Side-chain replacements in a nanobody against toxin CcdB

The target is toxin CcdB from Hyphomicrobiales: MARFRVYRLKQSETLVVDLQADLFDMLKTRIVAPLIPAHNIAHVMASLNPRATINGNAYVVAIHLLAAISLNELGELIGDLSNHRDKIVAATDFAFQGF

The starting nanobody, numbered sequentially along its chain: QVQLAETGGGLVQPGGARTLSCAASESIANAFSVGWYRQAPGKPRELVAEILRGGDTNYGDSLKGRFTISRDNAANTVNLQMNNLAPEDTALYYCNAEILRRGGIYDYWGQGTQVTVSS

Folding the sequences together gives this model.
């Protein structure tokens, strides 16, 4: 497991990105945000919905929908969003700090 | 406000080439991303190409190799070179930039430039 890896959940087609710091890899849960295809998103809060690209497809990282999920729910590794780190970190900072 | 203005659209014959240019009213050198999207009639808007801060590029499915994105920070422009155009490339092409402003990350969009590839 590593921060910014993208998984498909075992029971659905939902993609999630792992946002938990690697220091806390001993926990039985991961803090994740869902990826919503960019063409399906309602534009409610741009600063919480940075765009990300996986395998040529555009998504929105829905930071306002953070959740802790069990390791047992993580399925296939789909990709890695570490090259989107700066905007994802800015969005999580905004979610918790308001600036 | 960042304003984005697209140019370079028009009618192109199949197999042809075209370069789209996007001029920004303010510096976009430190934008989190700059890029191009397209929307054909009756279809959802889709990624064509983007450049991330740090220099990485991403392309829409099956477009890498035919399409090349670049930017010129001195001219404050983002360019899209399109080669071997086909009728399925007919769409309205939009420039986009993701920029940190007071209050968060903002998406800025141009009005679009039409590219039409005749069959």
């Amino acid at each position: 497991m590593a921060r910014f890896r993208v998984y498909r959940l075992k029971q659905s087609e939902t993609l999630v990105v792992d946002l938990q710091a690697d220091l806390f890899d001993m926990l039985k849960t991961r803090i994740v945000a869902p990826l919503i295809p960019a063409h399906n998103i309602a534009h409610v809060m741009a600063s919480l919905n940075p765009r990300a690209t996986i395998n040529g497809n555009a998504y929105v990282v829905a930071i306002h929908l953070l959740a802790a999920i069990s390791l047992n729910e993580l399925g296939e590794l789909i990709g890695d969003l570490s090259n989107h780190r700066d905007k994802i970190v800015a969005a999580t900072d905004f979610a918790f700090q308001g600036f | 406000q960042v304003q984005l203005a697209e140019t370079g659209g028009g009618l192109v014959q199949p197999g042809g080439a075209r370069t789209l240019s996007c001029a920004a009213s303010e510096s976009i050198a430190n934008a989190f991303s700059v890029g191009w999207y397209r929307q054909a009639p009756g279809k959802p808007r889709e990624l064509v190409a983007e450049i991330l801060r740090g220099g990485d590029t991403n392309y829409g499915d099956s477009l890498k190799g035919r399409f090349t994105i670049s930017r010129d920070n001195a001219a404050n422009t983002v360019n899209l070179q399109m080669n071997n155009l086909a009728p399925e490339d007919t769409a309205l092409y939009y420039c986009n930039a993701e920029i940190l402003r007071r209050g968060g990350i903002y998406d800025y969009w141009g009005q679009g430039t039409q590219v039409t590839v005749s069959s």

All structures and binding outcomes here come from computer prediction, not from measurement.

Trial 1. The binder with Phe32→Glu in CDR1 and Glu50→Ser in CDR2 was predicted to be a weaker hit than the parent, meaning the best design so far. In the parent, Phe32 packed against the target's Asp86, Lys87 and Ala90, while Glu50 hydrogen-bonded to the target's Thr53. The variant could not be placed reliably on the target. Glutamate may have been a poor substitute for a ring beside an acidic residue, and serine may have been too short to reach Thr53, but the two effects could not be separated.

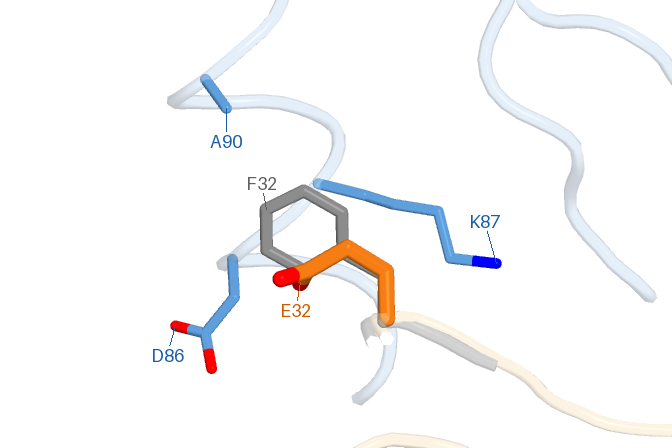
Phe32→Glu laid onto the parent's pose beside target Asp86, Lys87 and Ala90, with the old side chain gray, the new one orange and the target's residues blue. Here and below, any dashes link polar atoms that lie close in one sampled model; the text follows the consensus of the predictions, so the two can differ.

Trial 2. Against the parent, Phe32→Met together with Asn58→Asp in CDR2 was predicted to make a poorer binder. Phe32 had rested on the target's helix at Asp86, Lys87 and Ala90, and Asn58 on the target's strand at Thr53. Methionine is hydrophobic but lacks a rigid, flat face, and aspartate keeps the shape of asparagine while adding a charge. With no dependable model of the complex, either could have been responsible.

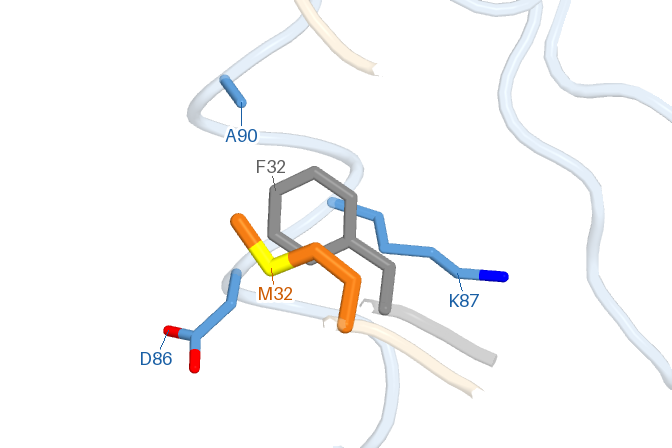
Phe32→Met with target Asp86, Lys87 and Ala90.

Trial 3. For Gly103→Val in CDR3, predicted affinity was compromised. The glycine had only grazed the target's Ser47 and Phe94, and the valine variant settled into no convincing pose. Glycine can adopt backbone angles that a β-branched residue strongly disfavors, so valine may have distorted the loop or simply crowded it.

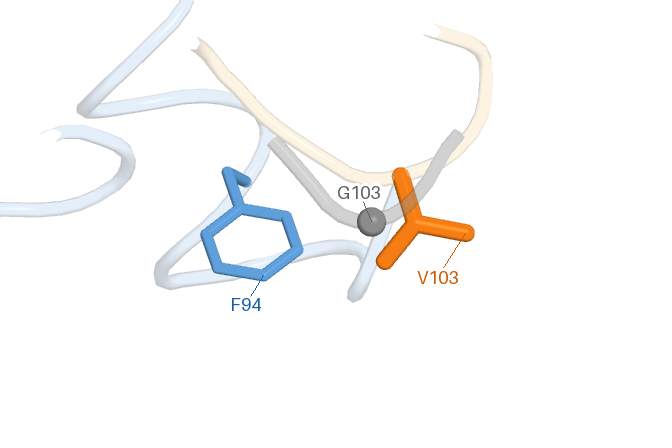
Gly103→Val with target Phe94.

Trial 4. For Phe32→Tyr on its own, the model expected binding to fall. This replacement preserved the ring that had lain against the target's Asp86, Lys87 and Ala90 and added only a hydroxyl, yet the binder's placement became uncertain. The parent's contacts offered no clear reason why so small a change should matter. The parent remained the starting design.

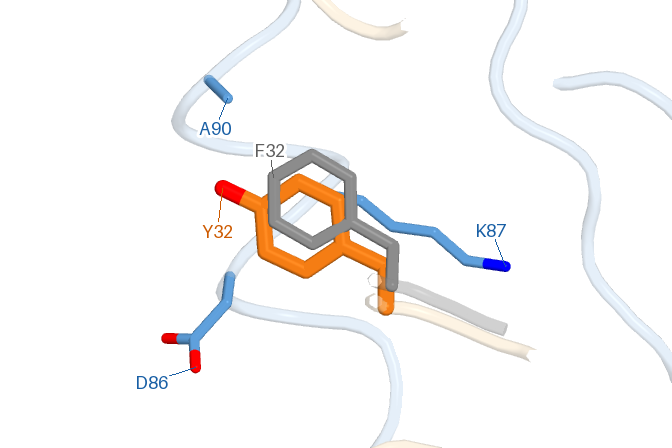
Phe32→Tyr with target Asp86, Lys87 and Ala90.

Trial 5. With both Phe32→Tyr and the CDR3 replacement Asn96→Gln included, the binder was predicted to outbind the parent. Tyr32 packed on the same target residues as phenylalanine had: Asp86, Lys87 and Ala90. Asn96 had made no consistent contact, whereas the longer glutamine just reached the target's Arg51. The binder's Asp107, already salt-bridged to that arginine, now packed against it too. Comparison with trial 4 showed that Gln96 made the difference when Tyr32 was present, perhaps by helping to organize the surface around Arg51. It did not show whether tyrosine was any better than phenylalanine. Both replacements were carried forward.

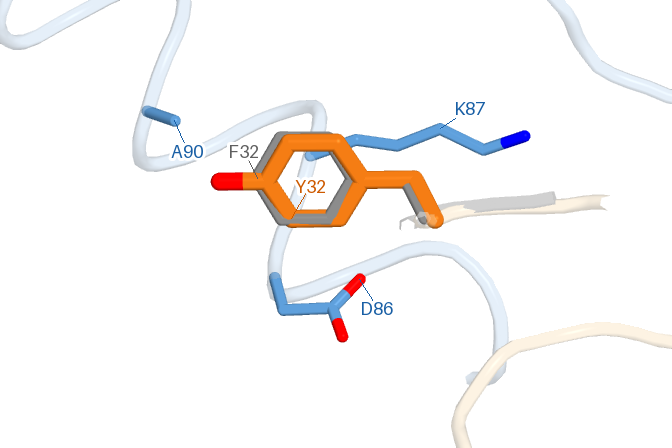
Phe32→Tyr, in the variant also carrying Asn96→Gln, with target Asp86, Lys87 and Ala90.

Trial 6. The binder with Arg53→Met in CDR2 came out as a much weaker predicted hit than the parent. Arg53 had both packed on the target's Asp86 and formed a salt bridge with it. Methionine offers a long, flexible side chain but no charge to pair with a carboxylate. No trustworthy pose was found, which suggested that the charge pair helped fix CDR2 against the target's helix.

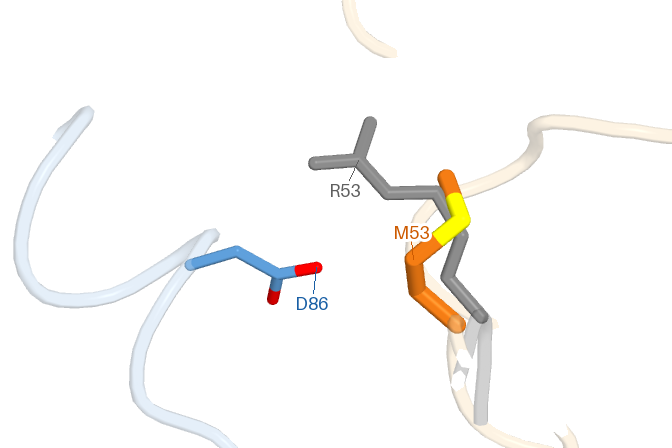
Arg53→Met laid onto the parent's pose beside target Asp86.

Trial 7. Relative to the parent, Tyr32→Asn was predicted to leave a far poorer binder. The tyrosine ring had covered the target's Asp86, Lys87 and Ala90, and without it the complex could not be modelled with confidence. Asparagine can hydrogen-bond, but it is probably too short and polar to cover the same stretch of helix, including the hydrocarbon part of the lysine.

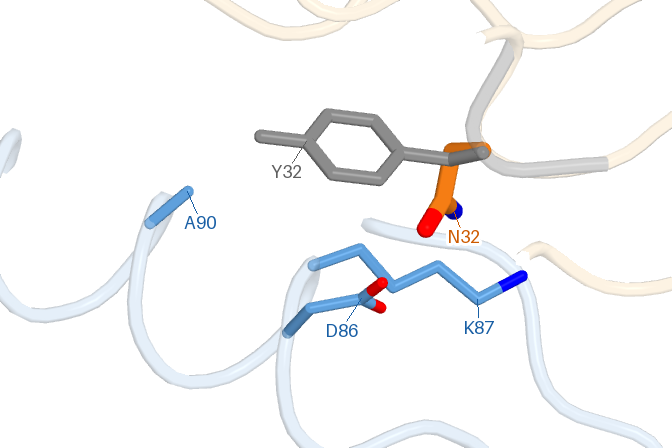
Tyr32→Asn laid onto the parent's pose beside target Asp86, Lys87 and Ala90.

Trial 8. Predicted affinity improved with Leu100→Gly in CDR3. Neither the leucine nor the glycine made a lasting contact with the target, and the only change seen elsewhere was that the binder's Arg53 stopped packing on the target's Asp86 while keeping its salt bridge. The contacts therefore did not explain the gain. Possibly glycine let CDR3 adopt a more comfortable shape. Gly100 became part of the parent.

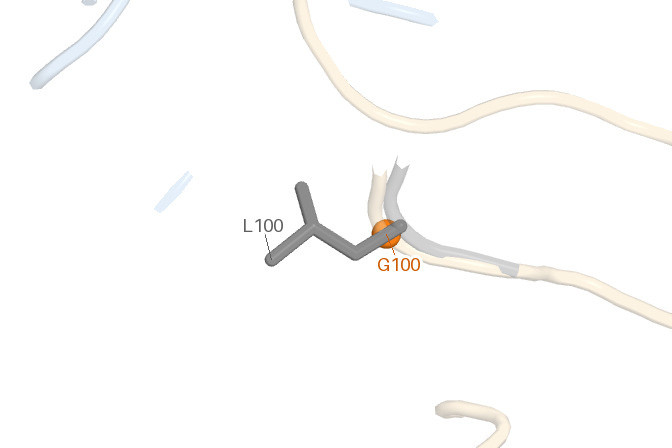
Leu100→Gly, with no target residue close enough to be drawn.

Trial 9. With Tyr59→Asn in CDR2, binding was expected to fall. Both the old and the new residue merely brushed the target's Gly56, so the interface gave no explanation. A tyrosine at this position commonly packs against the nanobody's own body, and removing it may have loosened the strand that presents the binder's Asn58 to the target.

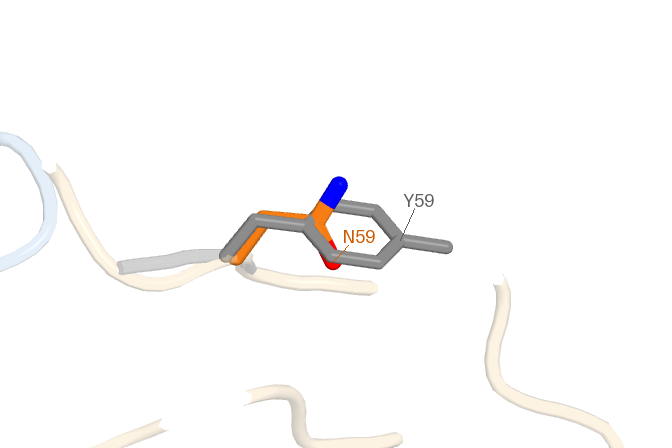
Tyr59→Asn, with no target residue near enough to appear.

Trial 10. As long as Tyr32→Gln was included, the binder was predicted to underperform the parent by a wide margin. In this parent, Tyr32 packed on the target's Asp86 and Lys87. Glutamine reaches farther than the asparagine of trial 7, but it too left the binding arrangement unresolved. Taken together, the two amides suggested that polarity and reach were no substitute for a broad aromatic face.

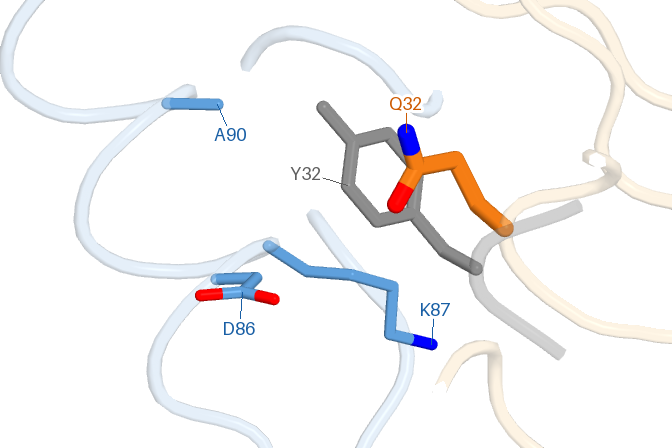
Tyr32→Gln with target Asp86, Lys87 and Ala90.

Trial 11. The binder with Gly104→Arg in CDR3 was a stronger predicted hit than the parent. Glycine had made only glancing contact with the target's Ser47 and Phe94, whereas arginine packed on Phe94. The binder's neighboring Ile105 also gained packing against the target's Ala46 and Ser47. Arginine's long hydrocarbon stem and flat guanidinium group both suit an aromatic partner, so the gain plausibly came from covering Phe94 and seating the loop more closely. Unlike position 103 in trial 3, this glycine position accepted a side chain, and Arg104 was retained.

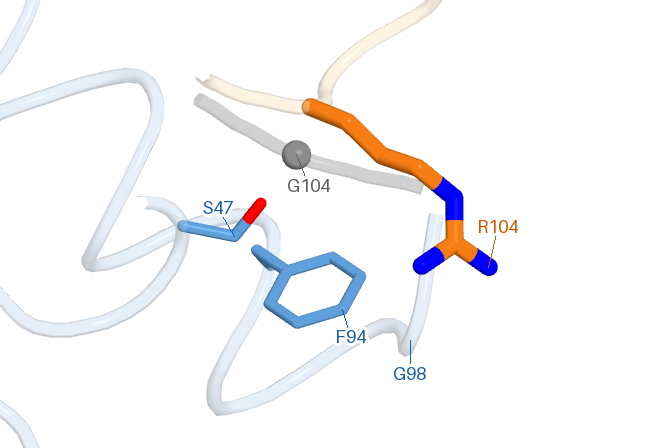
Gly104→Arg with target Ser47, Phe94 and Gly98.

Trial 12. Against the parent, Ser33→Lys in CDR1 was predicted to give a far poorer binder. The small serine had sat just within reach of the target's Lys87, and the variant yielded no reliable complex. A likely reason was that lysine brought bulk and positive charge close to the target's Lys87 and Arg51, where the binder's Glu98 was already engaged.

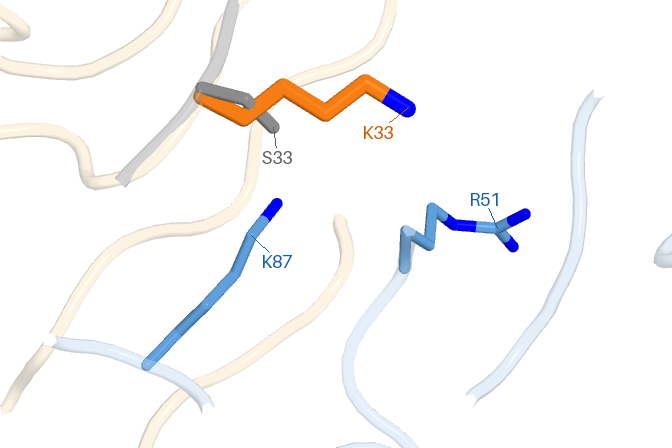
Ser33→Lys laid onto the parent's pose beside target Arg51 and Lys87.

Trial 13. For Tyr32→Gln combined with Asp107→Tyr in CDR3, predicted affinity was severely compromised. The pair removed the ring that packed on the target's Asp86 and Lys87 and the carboxylate that formed a salt bridge with its Arg51. Tyrosine can stack against arginine, but no credible pose emerged to show that here. Since Tyr32→Gln alone had been very damaging in trial 10, this result said little about position 107 itself.

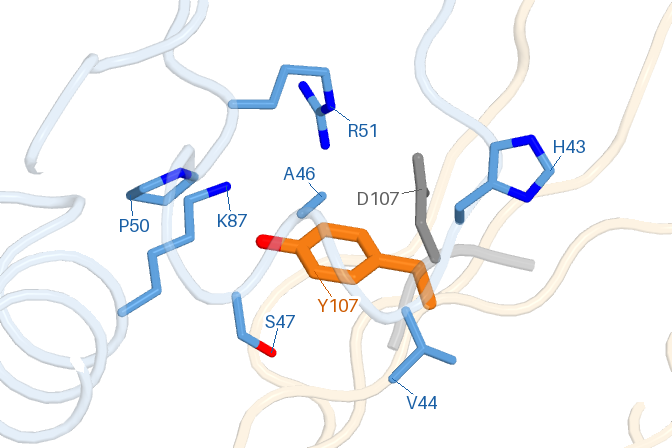
Asp107→Tyr, in the variant also carrying Tyr32→Gln, with nearby target residues including Ala46, Ser47, Pro50, Arg51 and Lys87.

Trial 14. For Glu98→Leu in CDR3, the model expected binding to drop sharply. Glu98 had hydrogen-bonded to the backbone of the target's Arg51, packed against Arg51 and Lys87, and formed a salt bridge with Lys87. Leucine has a similar size but can supply neither the hydrogen bond nor the charge. The variant had no well-defined position on the target, consistent with Glu98 being an anchor between those two basic residues.

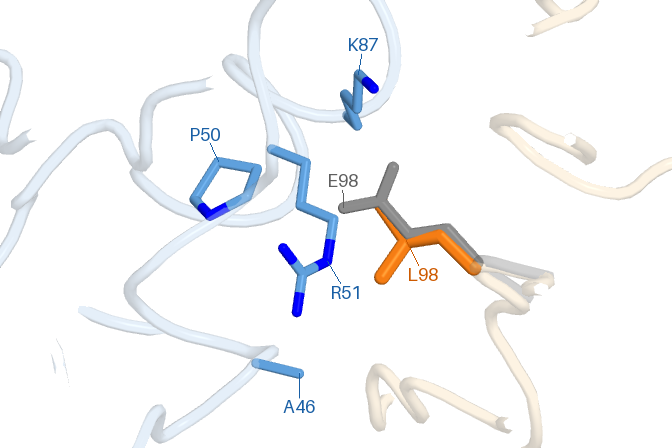
Glu98→Leu laid onto the parent's pose beside target Ala46, Pro50, Arg51 and Lys87.

Trial 15. With Ser33→Asp and the CDR3 replacement Tyr106→Leu, the binder was predicted to fall far behind the parent. Asp33 turned serine's marginal contact with the target's Lys87 into packing and a salt bridge, while Leu106 lost tyrosine's light touch on the target's Ala46. The binder's Arg45 gained packing on the target's Ile41. Meanwhile the binder's Glu98 acquired a salt bridge with Arg51 but gave up its hydrogen bond to that residue's backbone and its packing on Arg51 and Lys87. Asp33 may have competed with Glu98, or losing Tyr106 may have shifted the loop. In either case, the new salt bridges did not make up for what was lost.

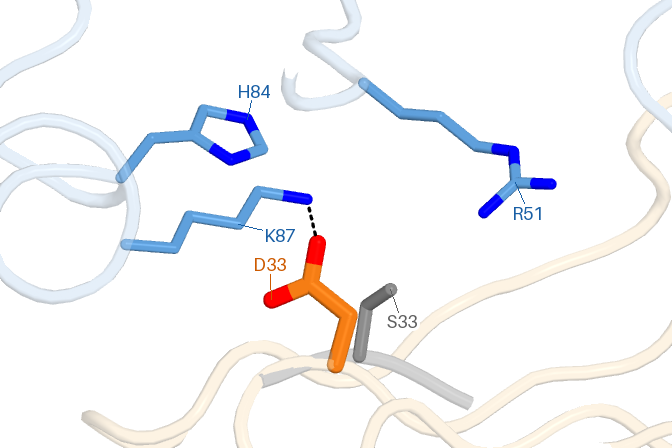
Ser33→Asp, in the variant also carrying Tyr106→Leu, with target Arg51, His84 and Lys87.

Trial 16. The binder with Tyr106→Val alone was predicted to be a much weaker hit than the parent. Tyrosine had only skimmed the target's Ala46, and valine made no regular contact. So small a loss at the interface hardly explained so large an effect. The ring may instead have supported CDR3 from within the binder, holding Ile105 and Asp107 in place. That would also fit the leucine in trial 15, so Asp33 could not be assumed to have caused that result.

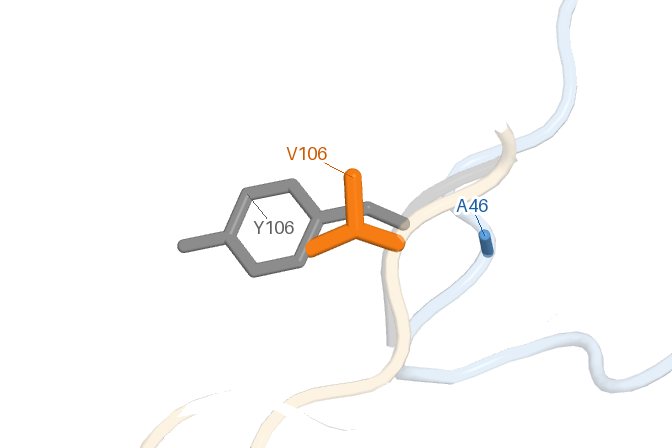
Tyr106→Val with target Ala46.

Trial 17. Compared with the parent, Ile105→Leu in CDR3 was predicted to leave a poorer binder. Isoleucine had packed on the target's Ala46, Ser47 and Lys87 and hydrogen-bonded to Ser47 through its backbone. Leucine kept the Ala46 and Lys87 contacts, traded packing on Ser47 for the target's Pro50, and added a hydrogen bond between its own backbone and that of Ser47. The binder's Trp109 also came to pack on the target's Arg51. These contacts did not obviously account for the decline, though isoleucine's β-branch may have fitted the site or restrained the loop better.

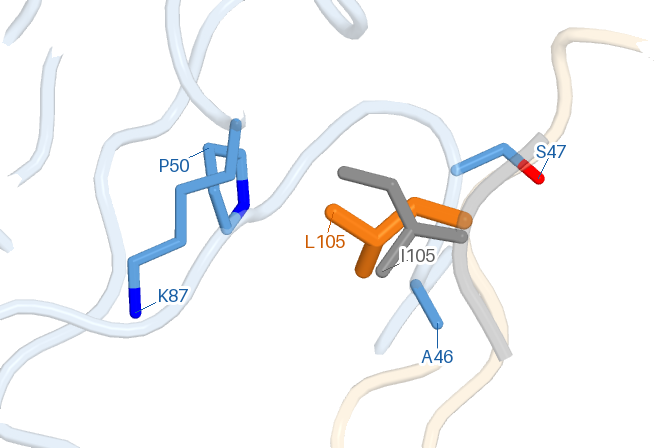
Ile105→Leu with target Ala46, Ser47, Pro50 and Lys87.

The best design overall was the one from trial 11, carrying Phe32→Tyr, Asn96→Gln, Leu100→Gly and Gly104→Arg. It was predicted to bind far better than the starting nanobody, and its interface was modelled with confidence.

Its sequence: QVQLAETGGGLVQPGGARTLSCAASESIANAYSVGWYRQAPGKPRELVAEILRGGDTNYGDSLKGRFTISRDNAANTVNLQMNNLAPEDTALYYCQAEIGRRGRIYDYWGQGTQVTVSS

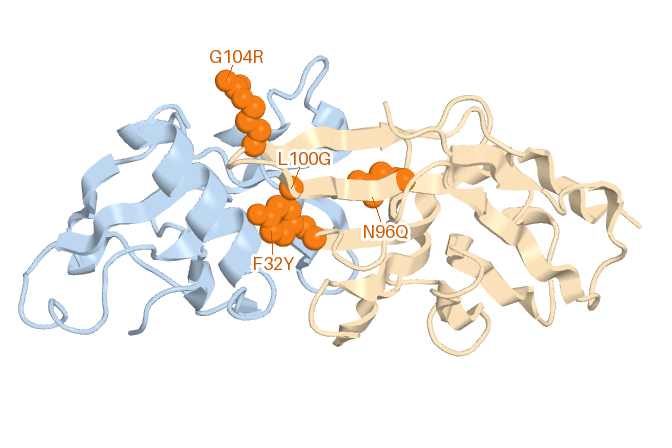
The whole final complex, with the target pale blue, the binder pale orange and the side chains that differ from the start shown as orange spheres.

The predictions favor a binder that grips the target's Asp86 and Lys87 together with the nearby Arg51. That means an aromatic ring at binder position 32 over Asp86 and Lys87, a positive Arg53 opposite Asp86, and an acidic Glu98 that reaches both Lys87 and the Arg51 backbone. Asp107 supplied a further salt bridge to Arg51, though it was never tested alone, and Gln96 was favored beside that arginine when Tyr32 was present.

Along CDR3, the predictions favor a long side chain such as arginine at 104 against the target's Phe94, and isoleucine over leucine at 105 against its Ala46, Ser47 and Lys87. They also favor glycine at 100 and 103 and tyrosine at 59 and 106, probably for the binder's own shape. The rest of the modelled interface was largely untested: binder Leu47, Glu50 and Asn58 met the target's Thr53, Leu52 lay on Asn83 and His84, Asp56 hydrogen-bonded to Asn83, Pro44 rested on His39, and Asp61 met Gly56.

What the predictions disfavor is a polar amide in place of the ring at 32, a hydrophobic residue in place of the charge at 53 or 98, lysine at 33 beside the target's basic residues, valine at 103, and a smaller aliphatic side chain at 106.